Designing an antibody Fv against a Moraxella DUF11 domain-containing protein

A tryptophan on a β-strand is the most distinctive residue of this site on the Moraxella DUF11 domain-containing protein. The rest is a mix of aliphatic, aromatic and polar side chains on strands and adjoining loops. All structures here, and all calls on whether binding rises, falls or holds, are computed rather than measured.

Target: MTVSPPQTPQQGSSAGIWSVVNAFIVQNINGQETLTPINADTTVKSGDTLEYQGLFTNNSPERVRSMEVTLSIADGLVLVGGIHPKFPHATIDGSRFTRSPIRANIGGQVQELPLSDYKALRWTLEDIGIGGTSVVKYRARLK

Starting Fv: VH: EVQLQQSGAELVKPGASVKLSCTASGFTITDYLIHWVKQRPEQGLEWIGRIYPARGSTKYDPKFQGKATITADTSSNSAYLQLSSLTSEDTAVYYCSRTKDHPGLAYWGQGTLVTVSA VL: DIQMTQSPSSLSASLGGKVTITCKASQDIFILLAWYQHKPGKGPRLLIHYASTLEPGIPSRFSGSGSGRDYSFSISNLEPEDIATYYCLQELSGRTFGGGTKLEIK

Backbone model:
Amino acid sequence: MTVSPPQTPQQGSSAGIWSVVNAFIVQNINGQETLTPINADTTVKSGDTLEYQGLFTNNSPERVRSMEVTLSIADGLVLVGGIHPKFPHATIDGSRFTRSPIRANIGGQVQELPLSDYKALRWTLEDIGIGGTSVVKYRARLK
Amino acid sequence: EVQLQQSGAELVKPGASVKLSCTASGFTITDYLIHWVKQRPEQGLEWIGRIYPARGSTKYDPKFQGKATITADTSSNSAYLQLSSLTSEDTAVYYCSRTKDHPGLAYWGQGTLVTVSA
Amino acid sequence: DIQMTQSPSSLSASLGGKVTITCKASQDIFILLAWYQHKPGKGPRLLIHYASTLEPGIPSRFSGSGSGRDYSFSISNLEPEDIATYYCLQELSGRTFGGGTKLEIK
């Protein structure tokens, strides 16, 4: 089973913003985590943990004060953690975004929803200096 | 074809200043960051700083604050590195460089040797 | 500022062999790391960016890996043209080269 990296949900409005989403297999080798890049020839198996990293480089003449980025969690993947920066907005229905952790009333008690319910993450990246790179990331498990 | 053509070697005295040039062809320097790198055989490579020529905005490694001044002239499609108060530690090859479609320094000039000698 | 610690400072290896060079950053640099080859009398040559992505035209016997603070670079099937000094470069904030590794063939 092969899983392609999720795509950035929009083209940047500035010609000077470079973006890429990279995907990795998270492996534990002798007690050390190792990230192995996923490319067209990589096989990913059910139960593997993947890390997705969005990299956004400001190659424009001005500091970027604020920009919003959204990464979808592809069908067949379940969000498990590794979220950076912390506390993005997230959606469970694909449309309404709420600051994570998302809470709901379940059986008369307010509880955090499991990460497995999340369908996309949205960050507001602030203060990206000229030539600077900002990073977002998450980890998901292949079902 | 992307090229960065650097000015010729310099032989200069301690205490003087020197201004090195880096002229771009095959692209317009206002579209990219231009970086400067110092190379001494025993000290390796050191990043000096960079300029965004469209705005003239610069950033320097702290080691080169007060030593280096990076400028650009968009009409000549060129960037410059000025080194002041030269000492023997400034004897080096100096490179200009440009990014590609990622932050890596992919295109390099041929280098300019600066020799500081009494 | 981000410090880069590169090891070893020099290496001796046999033709056809394999070598590995490491770089450790003072903080997480999120794979924003490049590897360069530098030969006397020539400008540096970019080999790898984003820690593991080979530049066009670079032979596949060059490889890179790593994440967080810890990165490595390997050359397999060593050839005489691989005699050079190799550097890592962090690209997250400003730029910081590692101290370099001189590779010699014995």

HC and LC mark the antibody's heavy and light chains, each numbered sequentially. In the starting model, HC meets target W18, N59 to P61 and I130, while LC covers strand residues including target V20, F24, L55 and V135. Each variant is built on and compared with the current lead, initially this Fv.

1. HC L33R and LC F30L replace a CDR-H1 leucine grazing target N59, I130 and G131 and a CDR-L1 ring lying against target H84 and V135. The pair is predicted to be strongly deleterious. No reliable binding mode emerges, perhaps because a long, charged arginine fits poorly there, though either mutation could be responsible.

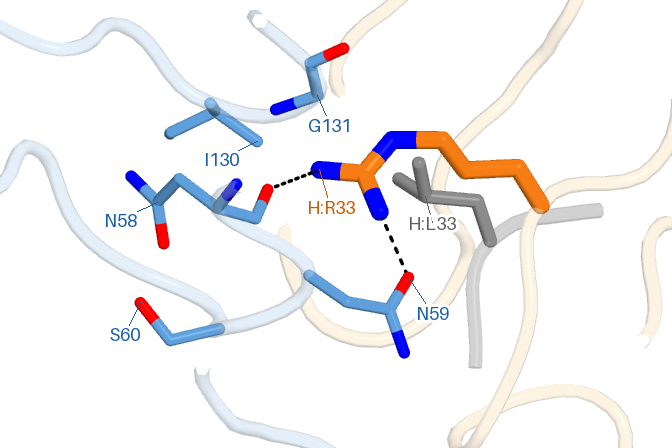
HC L33R beside target N59, I130 and G131, with the old side chain gray, the new one orange and target residues blue. Each close-up shows one of several predicted models, with close polar atoms joined by dashes; the description keeps to bonds found in a majority of the models.

2. HC D31I changes a residue with a backbone hydrogen bond to target N59, and HC Y52F removes the hydroxyl from a CDR-H2 ring on target S60, P61 and I130. This comes out ahead in the prediction and becomes the current lead. HC I31 only brushes target A15 and N59, whereas HC F52 adds N59 to the ring's contacts. The less polar ring may sit better on this loop, but its effect is not isolated.

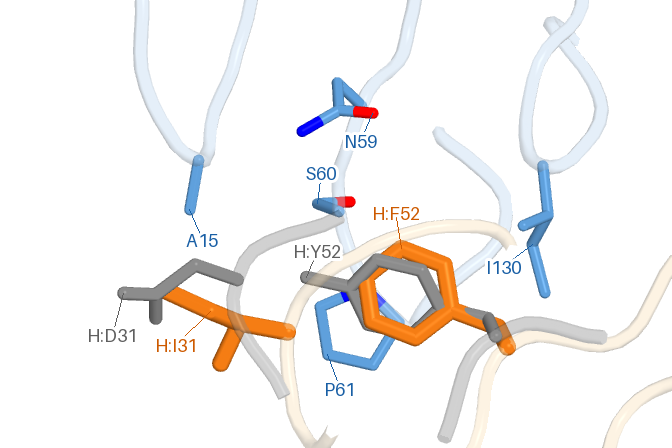
HC Y52F and D31I with target A15, N59, S60, P61 and I130.

3. HC T99P alters a CDR-H3 residue lightly touching target W18 and N59, while LC F30Y alters a ring now against target V135 and K137. The predicted effect is neutral, so neither is kept. HC P99 settles against target W18 and HC P103 gains target T57, but LC Y30 retains only V135. Gains and losses may cancel.

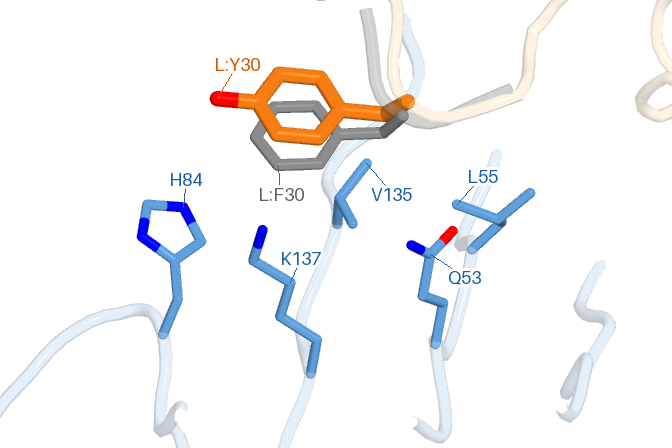
LC F30Y with target H84, V135 and K137.

4. HC S57Y enlarges a CDR-H2 serine skimming target P61 and I130, alongside LC F30Y at target V135 and K137. The variant falls behind in the prediction. HC Y57 makes fuller contact with both its neighbors, and LC Y30 again loses K137. These contacts do not readily explain the decline.

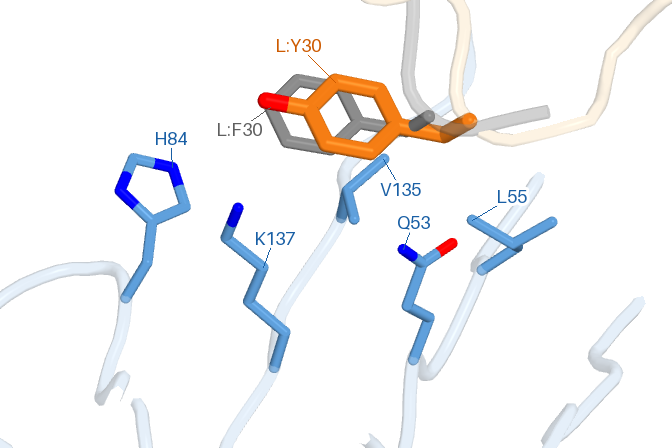
LC F30Y near target Q53, L55, V135 and K137.

5. HC P103S replaces a CDR-H3 proline grazing target W18, T57 and T133, and LC F30S removes the ring from target V135 and K137. Predicted binding is far worse. The Fv cannot be placed with confidence, plausibly reflecting a looser loop, lost nonpolar surface or both.

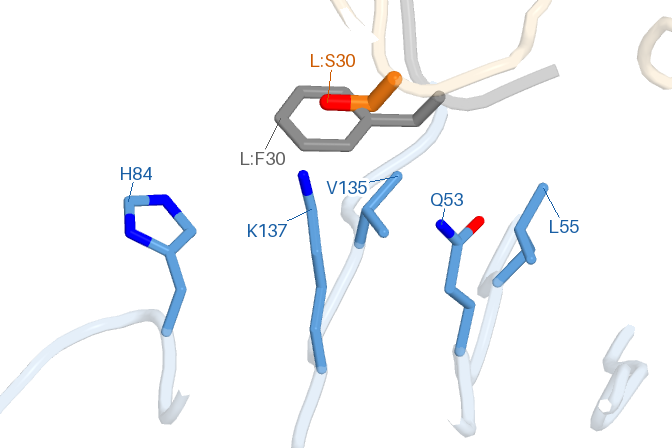
LC F30S with target H84, V135 and K137.

6. LC F30Y, at target V135 and K137, is paired with LC L92F in CDR-L3, where leucine just reaches target T133. This is predicted to be neutral, and the current lead stays. LC Y30 keeps V135 and HC A54 gains target P61, but LC F92 still only grazes T133, so its extra bulk seems to add little.

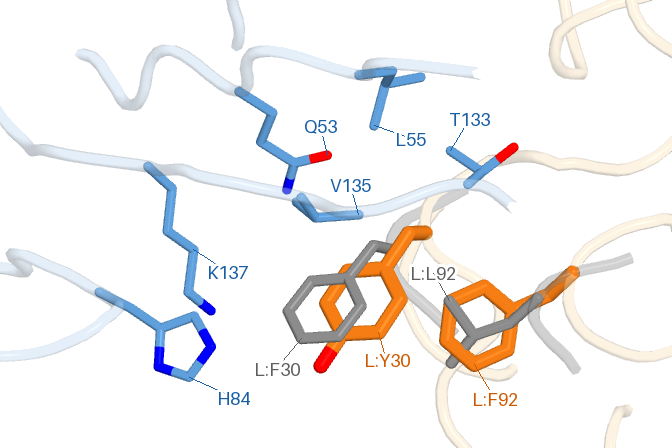
LC F30Y and L92F with target T133, V135 and K137.

7. LC F30M and I31L change adjacent residues, the first on target V135 and K137, the second on target N22, F24 and L55. The prediction puts them far behind. There is no dependable pose to inspect, but both replacements are hydrophobic, which suggests that shape matters here too.

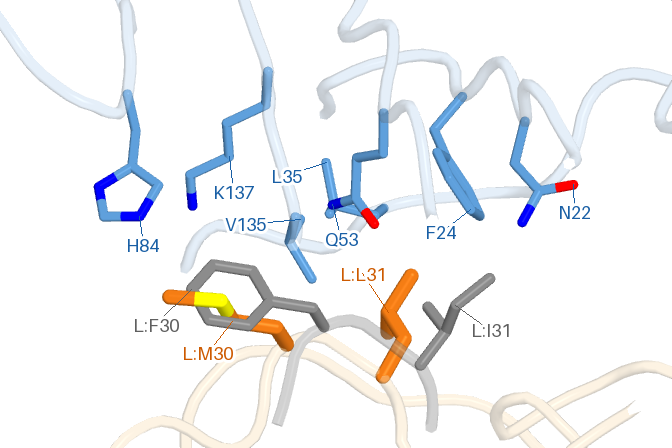
LC F30M and I31L with target N22, F24, V135 and K137.

8. HC L33T and D101Y alter light contacts, with target N59, I130 and G131 and with target W18, respectively. Together they are predicted to be strongly deleterious. The model finds no convincing placement; either original residue might support loop shape despite touching little of the target.

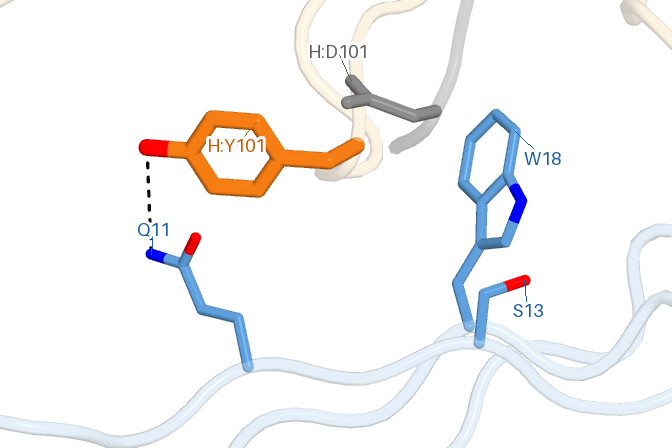
HC D101Y with target Q11, S13 and W18.

9. HC I31D restores aspartate where isoleucine brushes target A15 and N59, and HC T99P replaces the threonine skimming target W18 and N59. The pair is predicted to be beneficial and becomes the current lead. The backbone hydrogen bond to N59 returns, HC P99 and Y32 rest against W18, and HC A54 and P103 gain target P61 and T57, respectively. Proline may stiffen CDR-H3 while offering its ring to the indole, although the credit cannot be divided.

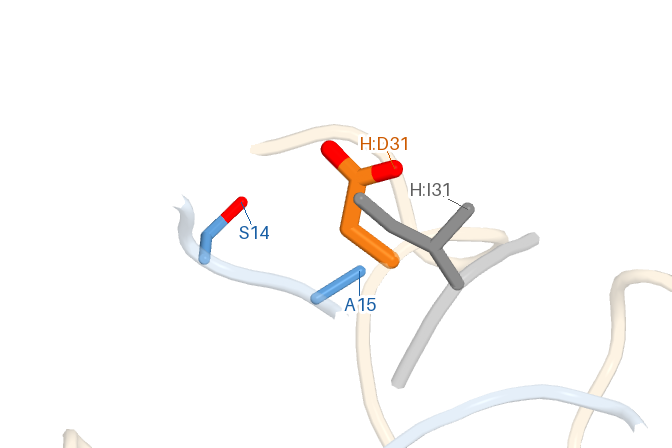
HC I31D with target S14 and A15.

10. HC F52L, LC F30Y and LC Y50L alter three rings, which respectively contact target N59 to P61 plus I130, H84 and V135, and V20 and L55. This variant comes out far behind in the prediction. No trustworthy complex results, possibly because leucine cannot replace a broad aromatic face at one or both positions.

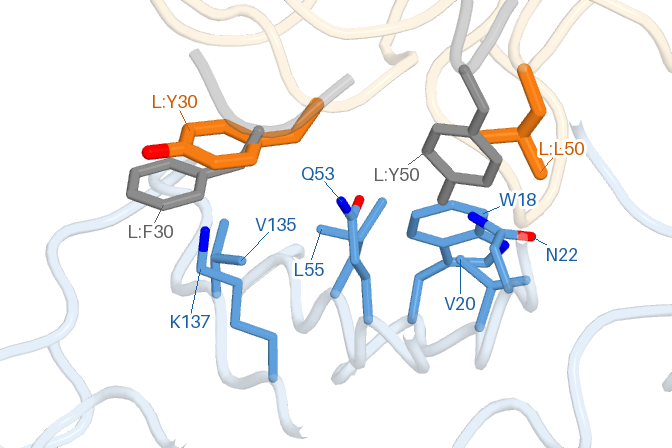
LC F30Y and Y50L with target V20, L55 and V135.

11. HC F52P removes the aromatic ring on target N59 to P61 and I130, and LC Y50S removes the CDR-L2 ring on target V20 and L55. The predicted effect is deleterious. The Fv shifts, leaving HC P52 without a stable contact and LC S50 grazing target W18. HC L33 and P53 pick up target I130, apparently too little to offset the missing rings and the lost hydrogen bond to N59.

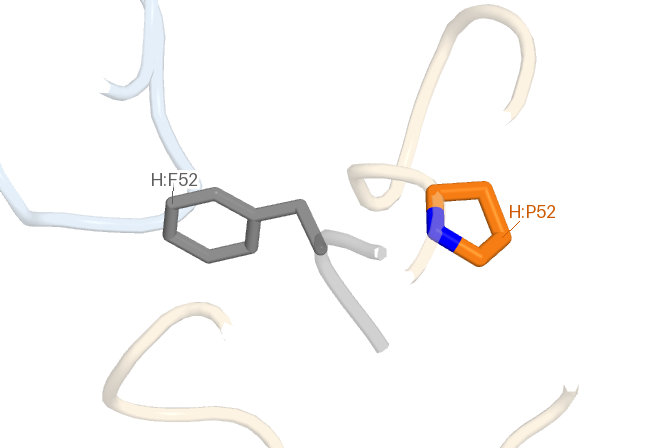
HC F52P, with the old binder laid onto the new pose and no target residue near enough to draw.

12. HC D31Y, F52Y and P103V change, in turn, the residue hydrogen-bonded to target N59, the ring on target N59 to P61 and I130, and the proline on target T57. They come out level in the prediction and are not kept. In a shifted pose, HC Y31 and V103 lack steady contacts and HC Y52 meets target G16 and N59. HC R50 moves its hydrogen bond from target I130 to N59, and HC R55 bonds to the target A15 backbone, which may compensate.

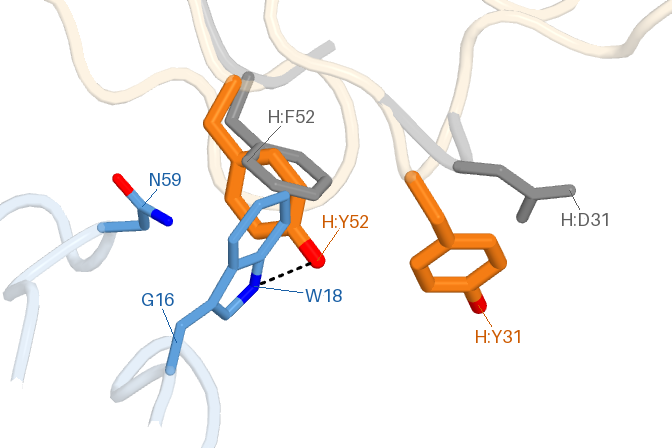
HC F52Y and D31Y with target G16, W18 and N59, the old binder laid onto the new pose.

13. HC R55S replaces an arginine that contacts target P61 and forms a salt bridge with target E62, while LC L32F enlarges a leucine on target T133. The combination is predicted to be deleterious. HC S55 keeps P61, LC F32 adds target L55, and LC L92 gains a backbone hydrogen bond to T133. Losing the charge pair may outweigh those gains.

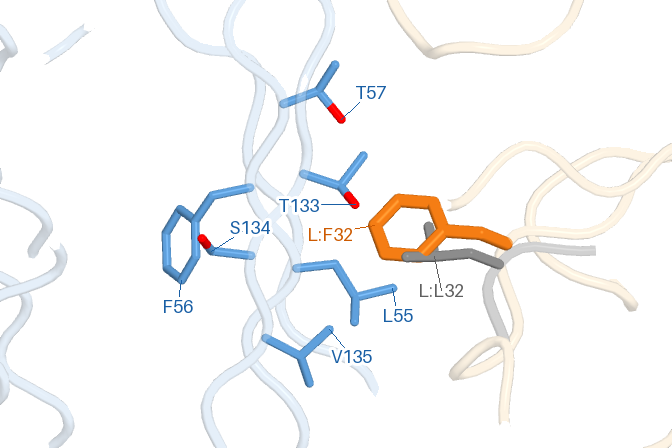
LC L32F with target L55, T57, T133 and V135.

14. HC T28S changes a residue with no stable target contact, HC L33A one brushing target N59, I130 and G131, and HC H102V one brushing target W18. Predicted binding drops sharply, and the pose is uncertain. Every variant replacing HC L33 behaves this way, hinting at a structural role, though it is never mutated alone.

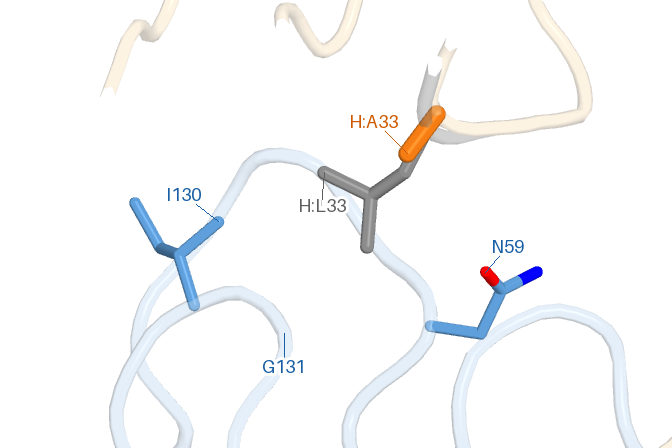
HC L33A with target N59, I130 and G131.

15. HC F52Y returns the hydroxyl to the ring on target N59 to P61 and I130, and HC D101E lengthens a side chain grazing target W18. The pair lands far behind in the prediction. HC Y52 loses N59, HC A54 and P103 lose target P61 and T57, and HC E101 only skims target Q11 and W18. The hydroxyl may disfavor this pose, although variant 12 accommodates it in another, and glutamate may disturb CDR-H3.

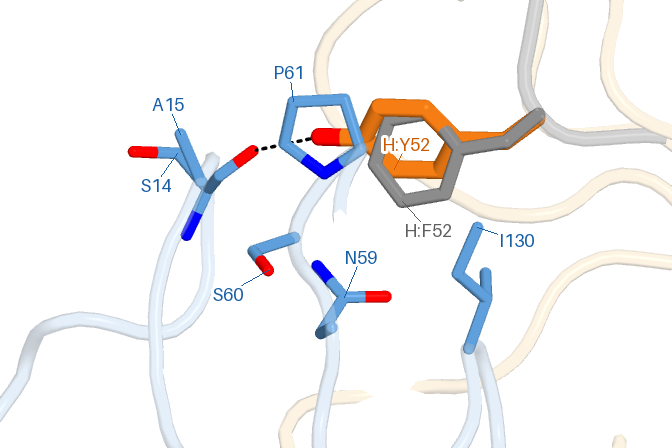
HC F52Y with target N59, S60, P61 and I130.

16. HC Y32H replaces a CDR-H1 ring on target S14 and W18, joined by LC F30Y at target H84 and V135 and LC L92F at the fringe of target T133. The trio comes out ahead in the prediction and becomes the current lead. HC H32 has no steady contact, LC Y30 keeps V135, and LC F92 brushes T133 and V135. HC P103 gains W18, LC L32 gains target L55, and LC framework S67 hydrogen-bonds to the target L35 backbone. Meanwhile, HC D31, R55 and P103 lose their links to target N59, P61 and T57, respectively. The LC pair is neutral on the earlier lead in variant 6, so the benefit may reflect subtle repacking involving HC H32 or the changed background.

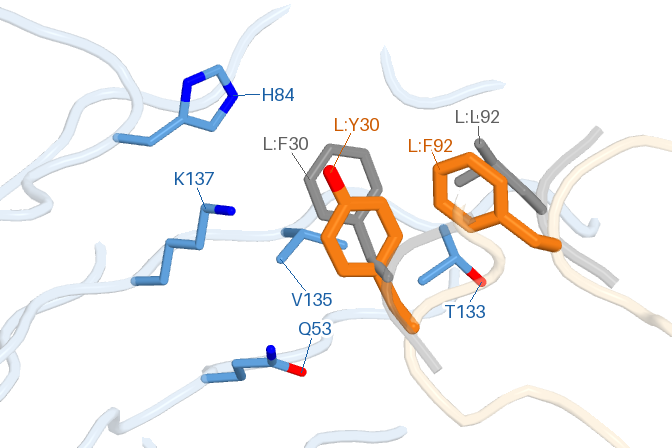
LC F30Y and L92F with target H84, T133 and V135.

The best design overall is variant 16, predicted to be far ahead of the start. It carries HC Y32H, Y52F and T99P with LC F30Y and L92F.

Final Fv: VH: EVQLQQSGAELVKPGASVKLSCTASGFTITDHLIHWVKQRPEQGLEWIGRIFPARGSTKYDPKFQGKATITADTSSNSAYLQLSSLTSEDTAVYYCSRPKDHPGLAYWGQGTLVTVSA VL: DIQMTQSPSSLSASLGGKVTITCKASQDIYILLAWYQHKPGKGPRLLIHYASTLEPGIPSRFSGSGSGRDYSFSISNLEPEDIATYYCLQEFSGRTFGGGTKLEIK

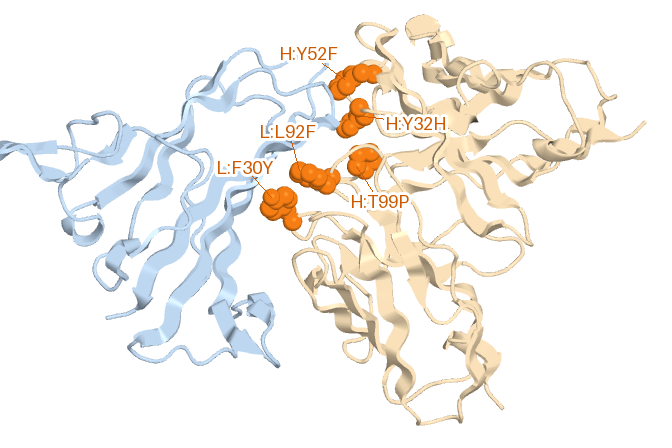
The final complex, with the target pale blue, the binder pale orange and side chains that differ from the start as orange spheres.

On the HC side, the predictions favor prolines at 99 and 103 against target W18 and phenylalanine at 52 across target N59 to P61 and I130. Two arginines supply polar anchors: HC R50 to the target I130 backbone and HC R55 to target E62.

On the strands, they favor aromatic LC Y30 and Y50 over target V135 and V20, aliphatic LC I31 over target N22 and F24, LC L32 over target L55 and T133, and a small hydrogen-bonding LC S67 beside target L35. They argue against removing the aromatic rings at HC 52, LC 30 or LC 50, replacing HC L33 or D101, or giving up the salt bridge, though each of these cautions rests on mutations made in combination.